The target is a Sel1 repeat family protein.

Target sequence: MRVFYGMLGVFVFLSCTLSVRASDDYYTNLKKDANSGNALAQYKLGAMYLVVSGDYKKAFYWTNKSAIQGNSDAQNNLGLLYYYGRGVDKNIKKAGYWWGKAADAGNASAQNDLAMLYKNGLLKDARCDKIMDLLNSSAQKDFELAYLNIGNLYSTGECVNRDMHEAVIWWEKASIKNNGQAEFNLAGAYMRGDGVFPDSGMADIYLKKSCSHGYAGACDLLKK

Starting minibinder sequence: SWREALKEAFRELEGDFVLDEDERRFADEFLEEFLDELEEELGDDDDLSDEEIAEILIRFLDQVLPSLAQYRFRKARERDGFDRSLSERRRR

The predicted pose of the binder on its target:
Amino acid sequence: MRVFYGMLGVFVFLSCTLSVRASDDYYTNLKKDANSGNALAQYKLGAMYLVVSGDYKKAFYWTNKSAIQGNSDAQNNLGLLYYYGRGVDKNIKKAGYWWGKAADAGNASAQNDLAMLYKNGLLKDARCDKIMDLLNSSAQKDFELAYLNIGNLYSTGECVNRDMHEAVIWWEKASIKNNGQAEFNLAGAYMRGDGVFPDSGMADIYLKKSCSHGYAGACDLLKK
Amino acid sequence: SWREALKEAFRELEGDFVLDEDERRFADEFLEEFLDELEEELGDDDDLSDEEIAEILIRFLDQVLPSLAQYRFRKARERDGFDRSLSERRRR
Repeated sequence: MRVFYGMLGVFVFLSCTLSVRASDDYYTNLKKDANSGNALAQYKLGAMYLVVSGDYKKAFYWTNKSAIQGNSDAQNNLGLLYYYGRGVDKNIKKAGYWWGKAADAGNASAQNDLAMLYKNGLLKDARCDKIMDLLNSSAQKDFELAYLNIGNLYSTGECVNRDMHEAVIWWEKASIKNNGQAEFNLAGAYMRGDGVFPDSGMADIYLKKSCSHGYAGACDLLKK
Repeated sequence: SWREALKEAFRELEGDFVLDEDERRFADEFLEEFLDELEEELGDDDDLSDEEIAEILIRFLDQVLPSLAQYRFRKARERDGFDRSLSERRRR
């Protein structure tokens, strides 16, 4: 029996061949531009070493060069590399420094992460007005984790007067972005009637959404 | 179709990335969204030149690599409880 893979088989083969050639050209040009001092290319080359090679030392090297030149995405990533000690020794103070630079440039991820460093007591001289300013700036850029963290502050009364109605509002914003942690929190709020009228049907809906969005705690509860 | 052929070629390229299972799933979803946008841009045109295919790949790499790097750190953040929430705890 003959199987005809003619035109499709040739097209897939040619596309794979072109993909290899184009990717080699992409990496070659990226390295050339990064070596010439292009900050955006240095940022992208750092990302390439993280994802394609898993070479954290080279990722740190190029991310650091880009961050020094003021690329705010690289400054955000450099903060992450220092925080987790990937390609460089873990250093919370340096993570805070680079997230501070990126946050001043308006990077929403860095704004959230710097606020959480202060909130978790990992940096000295934490102030609630600074924490709230950073989180609100991050939320204004529609960053999902900022919605979660503002909701959490209202739920505990840290930095703000405890207000579960406000917490639910902020967690609903995070749920629109499929945040499983916020959806788990909403399930709990509806189960207890905290900030909302108790509603076991809504609690079950949010618990299922939380699991479907990757929050293992919700999935474990549904197994019971 | 050109969509299925490119999808297979790009998935093979992604196979060389150092990704865990969650990151692989993210990359697959990113590729589907990228191809959806590309299909809206190109329509049903099956006649892509070699130059056009190479440009499409460069656009994909330029977008997916930073996004995967950010996703990796987001998952590490969740595992560490960096955005730890007292609201993770169930009550009653």

All structures and binding effects described here come from computational prediction, and none has been measured.

## Variant 1: A5T

The binder's Ala5, in its first helix, rests against the target's Phe11 and Val12. With A5T, predicted affinity is higher, and this variant becomes the best design so far.

Thr5 only grazes target Phe11, Ser15 and Leu18. Elsewhere, binder Trp2 and Ala9 lose their earlier contacts, while Leu13 gains target Ser19 and Ile58 gains target Ala22. The benefit may come from the helices resettling around the larger, branched threonine.

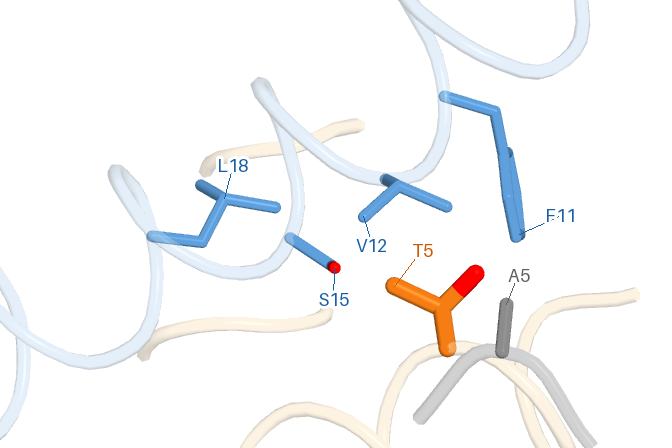
A5T near target Phe11, Val12, Ser15 and Leu18, with the old side chain gray, the new one orange and target residues blue. Dashes in these pictures mark polar contacts in a single prediction; some don't hold up in repeat predictions, and the text doesn't count them.

## Variant 2: A9K, E12K, P66E, R92K

Binder Ala9 touches target Ser19, Glu12 touches Cys16, and Pro66, in the third helix, sits against Tyr43 and Ala47. Arg92 has no steady partner. The four substitutions together come out behind in the prediction.

Glu66 hydrogen-bonds to target Tyr43 but leaves Ala47. Lys9 makes only glancing contact, Lys12 and Lys92 make no lasting contact, and binder Leu13 and Ile58 lose packing. That loss may outweigh the new bond, though no single substitution can be blamed.

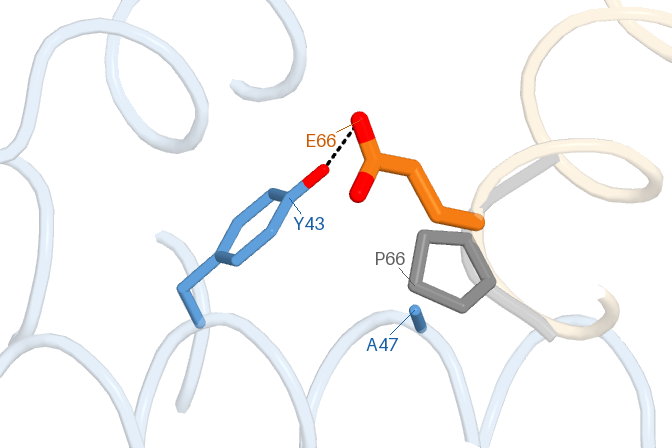
P66E beside target Tyr43 and Ala47.

## Variant 3: F17Y

F17Y adds a hydroxyl to binder Phe17, a loop residue lying against target Val52. Predicted affinity is essentially unchanged, so the substitution is not kept.

Tyr17 retains that contact and hydrogen-bonds to target Tyr27, while binder Val18 gains a backbone bond to Val52. New hydrogen bonds can bring little, perhaps because they replace bonds to water.

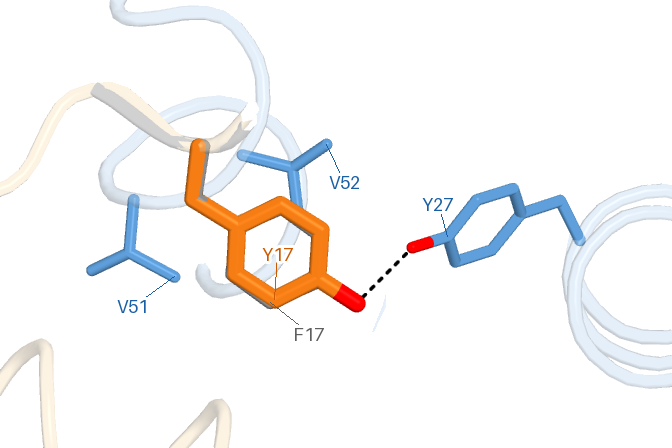
F17Y with target Tyr27, Val51 and Val52.

## Variant 4: A9G, L13M, L57H, L61K

These binder positions all face one target helix: Ala9 touches Ser19, Leu13 touches Ser19 and Ser23, Leu57 touches Ser19 and Ala22, and Leu61 touches Ser23 and Tyr26. Predicted affinity is far lower.

Gly9, Met13 and His57 all lose steady contact. Lys61 hydrogen-bonds to target Ser23 and lies against Tyr26 and Tyr27, but brings a charge into a largely nonpolar cluster. Disruption of that cluster probably explains the drop, with each substitution's share unknown.

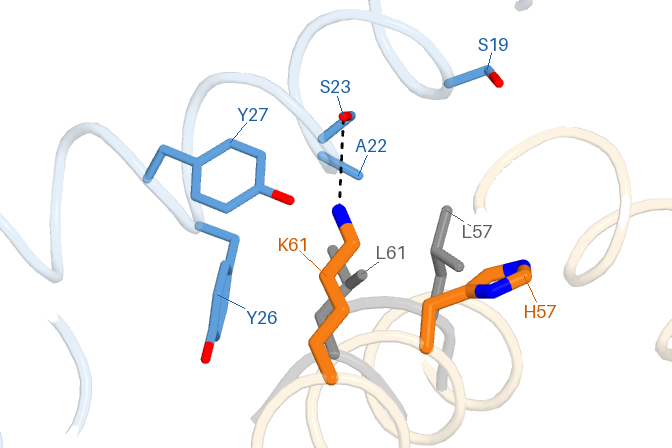
L61K and L57H facing target Ser19, Ala22, Ser23, Tyr26 and Tyr27.

## Variant 5: L13I

Binder Leu13, against target Ser19 and Ser23, is exchanged for its isomer. The prediction is level with the best design so far, which stays in place.

Ile13 touches the same serines, suggesting that either branching pattern fits here.

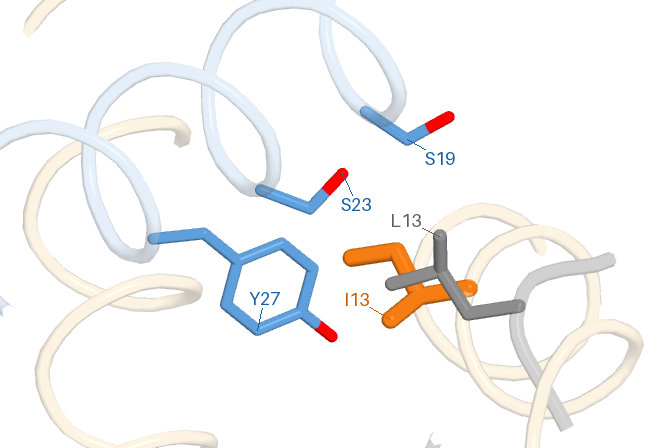
L13I near target Ser19, Ser23 and Tyr27.

## Variant 6: F17W

F17W enlarges the binder ring that rests on target Val52. Predicted affinity hardly moves, and the variant is set aside.

Trp17 keeps the contact, and binder Val18 again forms a backbone bond with target Val52. This site seems to accept any of the three aromatics tried.

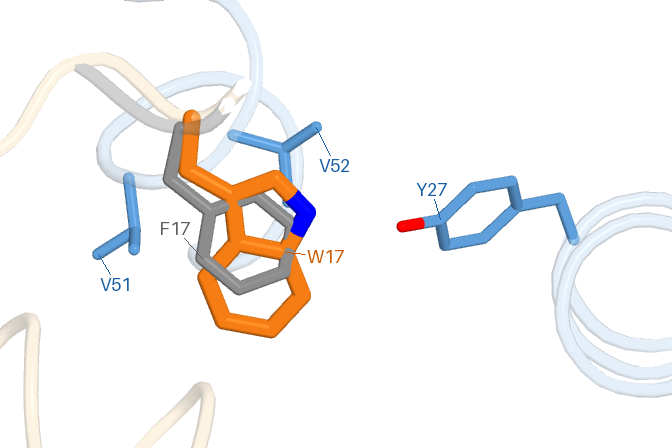
F17W with target Tyr27, Val51 and Val52.

## Variant 7: E88D

Glu88, in the binder's fourth helix, just brushes target Ser155. Shortening it leaves predicted affinity about the same, and E88D is not retained.

Asp88 has no steady partner, so there was probably little to lose.

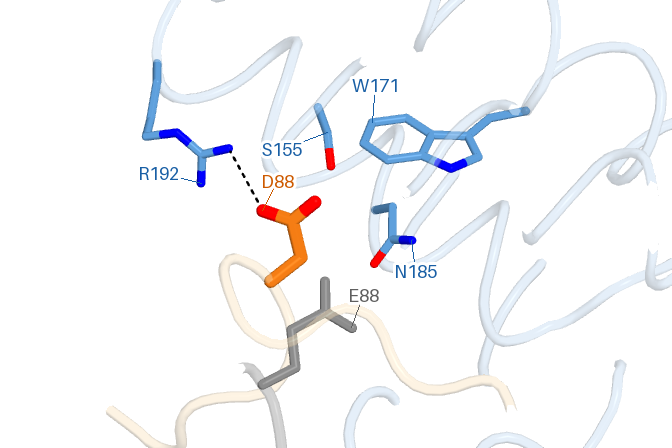
E88D near target Ser155, Trp171, Asn185 and Arg192, with the old binder laid onto the new pose.

## Variant 8: D62E

Binder Asp62, in the third helix, hydrogen-bonds to target Tyr26, forms a salt bridge with Lys44 and packs against both. Lengthening it to glutamate lowers predicted affinity.

Glu62 keeps the salt bridge but loses the hydrogen bond and the packing on Lys44. Binder Leu13 also loses target Ser23, and Ile58 loses Ala22. Since the charge is the same, aspartate's shorter reach is likely what lets it engage both partners.

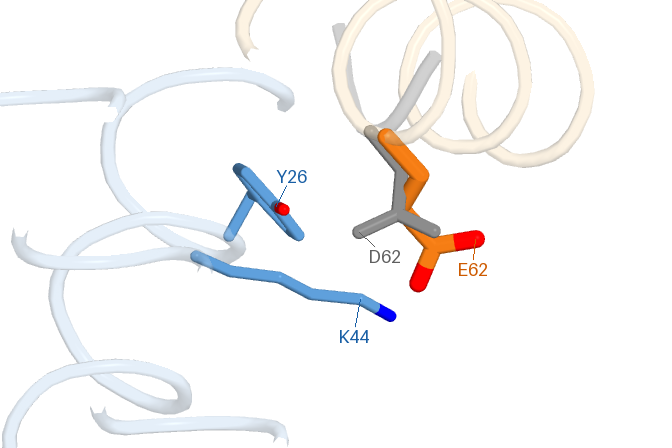
D62E with target Tyr26 and Lys44.

## Variant 9: L61F, R72Q, E78K, E88K

Binder Leu61 contacts target Ser23 and Tyr26, Arg72 hydrogen-bonds to the Leu50 backbone, Glu78 touches Gln181, and Glu88 skims Ser155. This variant falls behind in the prediction.

Phe61 keeps leucine's partners, but Gln72 loses the backbone bond and neither lysine finds a firm hold. Binder Arg74 also loses its salt bridge to target Glu144, although Arg77 gains a bond to Ser109. The lost polar links are plausible causes, but neither is tested separately.

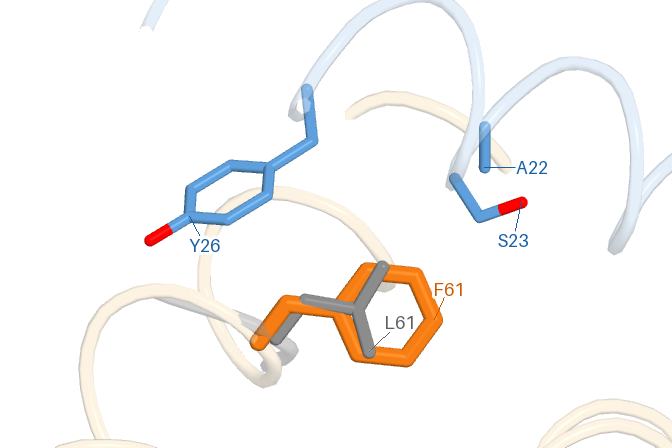
L61F against target Ala22, Ser23 and Tyr26.

## Variant 10: L13I, F17W, A54V, D83N

Binder Leu13 touches target Ser19 and Ser23, and Phe17 touches Val52. Ala54, in the third helix, scarcely reaches target Leu18 and Ala22, while the loop residue Asp83 hydrogen-bonds to Asn149 and, through its backbone, Asn152. The combination comes out ahead in the prediction and becomes the best design so far, carrying all four substitutions forward with A5T.

Val54 packs against target Leu18, Arg21 and Ala22. Trp17 adds Val51 and a hydrogen bond to Tyr27, while Ile13 and Asn83 preserve the earlier contacts. L13I and F17W were each neutral alone, so filling space at position 54 is a reasonable explanation. Removing the charge at 83, or a joint effect, could also account for the gain.

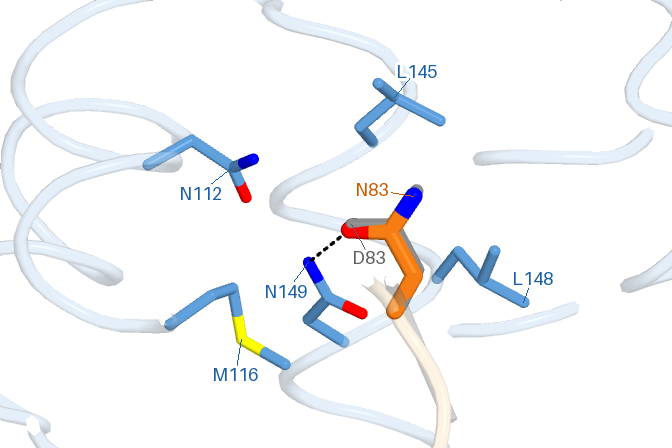
D83N among target Asn112, Met116, Leu145, Leu148 and Asn149.

## Variant 11: R74K

Binder Arg74 forms a salt bridge with target Glu144. With lysine there, predicted affinity holds steady, and the best design so far stands.

Lys74 makes the same bridge, so positive charge appears to matter more than its exact shape.

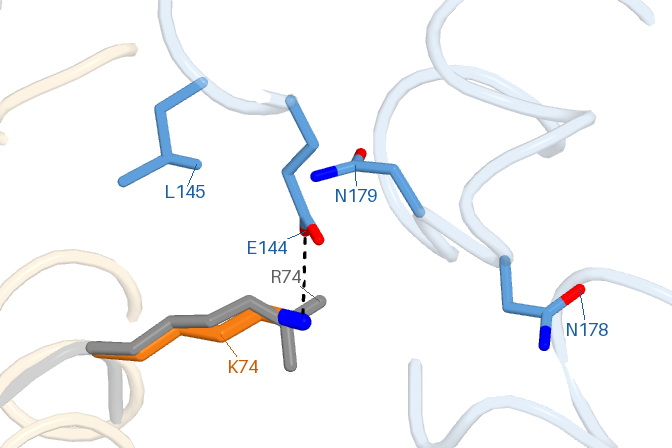
R74K near target Glu144, Leu145, Asn178 and Asn179.

## Variant 12: I13T, R77D, F82N, R84Y

Binder Ile13 lies against target Ser19 and Ser23. Arg77 forms a salt bridge with target Asp113, bonds to Ser109 and Tyr84, and touches Leu145. In the following loop, Phe82 nestles among target Tyr83, Trp99, Asp113 and Met116, while Arg84 grazes Lys119 and Gln181. Predicted affinity is lower.

The binder shifts position. Thr13 hydrogen-bonds to target Ser19, but Asp77 only touches Tyr84, and Asn82 and the binder's new Tyr84 have no steady partners. Reversing the charge that paired with Asp113 and removing a well-enclosed ring are likely costs, though they cannot be separated here.

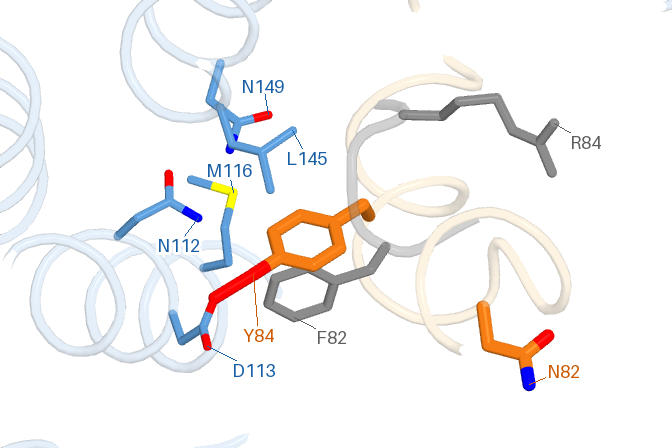
R84Y and F82N near target Asn112, Asp113, Met116, Leu145 and Asn149, with the old binder laid onto the new pose.

## Variant 13: A9S, V54I, A69V, N83I

Binder Ala9 touches target Ser19, and Val54 touches Leu18, Arg21 and Ala22. Ala69 lightly meets target Ala47, Leu50 and Val51, and Asn83 bonds to Asn149 and Asn152. The prediction is roughly a tie, so none of these is kept.

Ser9 and Ile54 retain their partners, and Val69 packs against target Ala47 and Leu50. Ile83 trades the hydrogen bonds for nonpolar contact with target Leu145 and Leu148. Gains and losses may cancel.

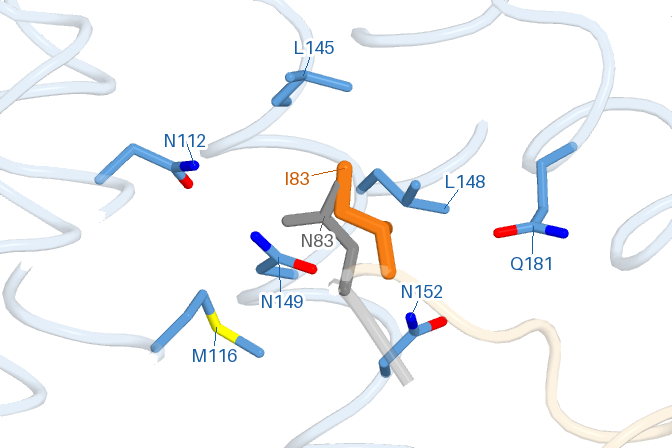
N83I among target Asn112, Met116, Leu145, Leu148, Asn149, Asn152 and Gln181.

## Variant 14: E78Q

Binder Glu78 has no lasting target contact in the best design so far. Neutralizing it makes no clear difference to predicted affinity, and glutamate stays.

Gln78 touches target Gln181 and hydrogen-bonds to the Gly214 backbone, contacts that apparently add little.

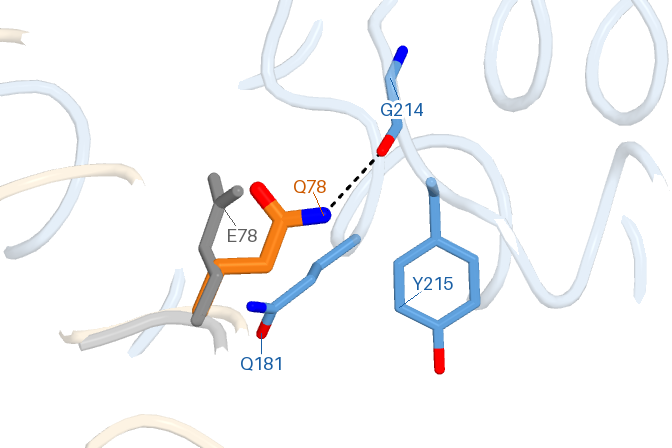
E78Q near target Gln181, Gly214 and Tyr215.

## Variant 15: A9M, L19A, L61R, R84K

Binder Ala9 rests on target Ser19 and Leu61 on Tyr26. In the loops, Leu19 brushes target Val51, and Arg84 brushes Lys119 and Gln181. The variant comes out far behind in the prediction.

Met9 moves to target Ser15, Ala19 loses contact, and Lys84 remains marginal. Arg61 touches target Ser23 and Tyr26, while binder Ile13 loses Ser23 and Trp17 loses Tyr27 and Val51. As in variant 4, a positive charge at 61 accompanies a large drop, suggesting it suits this cluster poorly. Both variants also alter position 9, however.

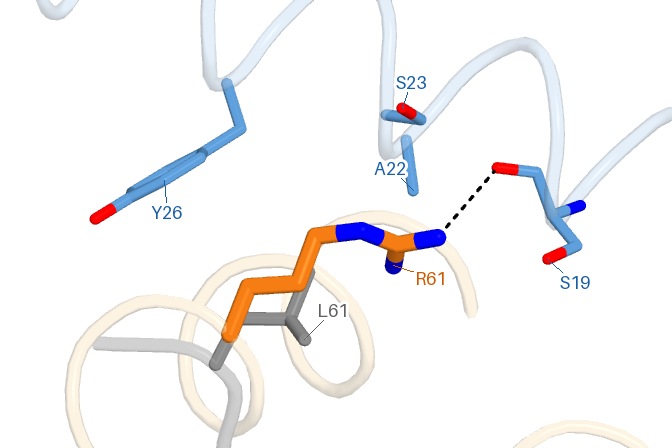
L61R facing target Ser19, Ala22, Ser23 and Tyr26.

## Variant 16: A9S

A9S alone adds a hydroxyl to binder Ala9, which lies against target Ser19. Predicted affinity is about equal, and alanine is retained.

Ser9 holds the same contact, probably because it is close to alanine in size.

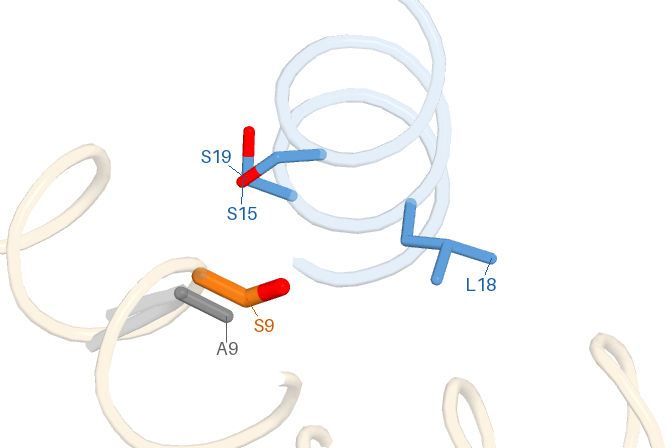
A9S beside target Ser15, Leu18 and Ser19.

## Variant 17: D80E

Binder Asp80, at the end of the third helix, hydrogen-bonds to target Tyr83 and lies against Tyr84. The longer glutamate leaves the prediction much as it was and is not adopted.

Glu80 preserves both interactions, so this site seems more forgiving of length than position 62.

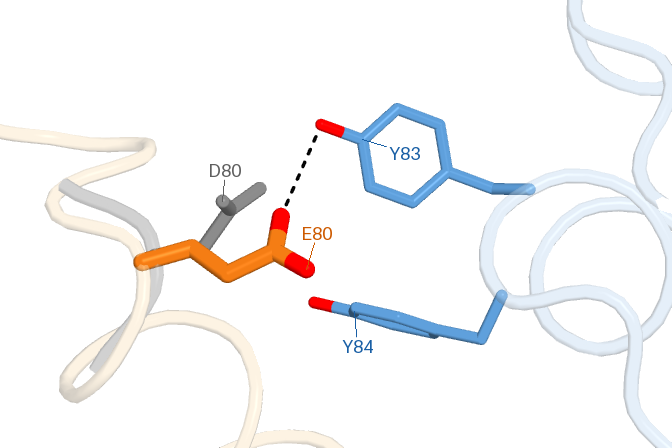
D80E with target Tyr83 and Tyr84.

## The final design

Variant 10 is the best overall, with higher predicted affinity than the starting design and a confidently modelled interface. It carries A5T, L13I, F17W, A54V and D83N.

Final sequence: SWRETLKEAFREIEGDWVLDEDERRFADEFLEEFLDELEEELGDDDDLSDEEIVEILIRFLDQVLPSLAQYRFRKARERDGFNRSLSERRRR

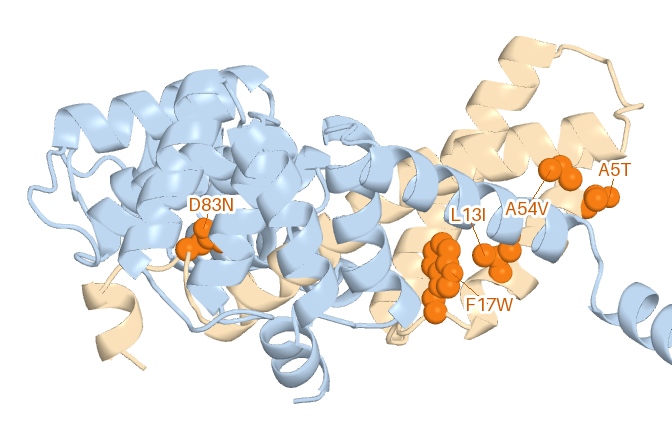
The whole final complex, with the target pale blue, the binder pale orange and side chains that differ from the start as orange spheres.

## What this target wants from a binder

The predictions favor nonpolar packing along the target helix from Leu18 to Tyr26: leucine or isoleucine at binder position 13, valine or perhaps isoleucine at 54, and the existing Leu57, Ile58 and Leu61. Nearby, they prefer threonine to alanine at 5 and accept alanine or serine at 9. An aromatic at 17 sits against target Val52, beside backbone bonds from binder Val18.

Further along, they favor aspartate at 62 to reach target Tyr26 and Lys44. Binder Leu65 and Phe73, never varied, cover the nonpolar surface around target Met48, Val51, Leu80 and Leu81. The favored design also keeps Arg72 at the target's Leu50 backbone, a positive charge at 74 for Glu144, Arg77 for Asp113, and Phe82 against Tyr83, Trp99 and Met116. Positions 78, 80 and 88 tolerate conservative changes.

The clearest single change to avoid is lengthening Asp62. Evidence from combined substitutions also argues against a positive charge at 61, long side chains at 9, an acid at 77 and losing the ring at 82. An extra hydrogen bond alone does not reliably raise predicted affinity.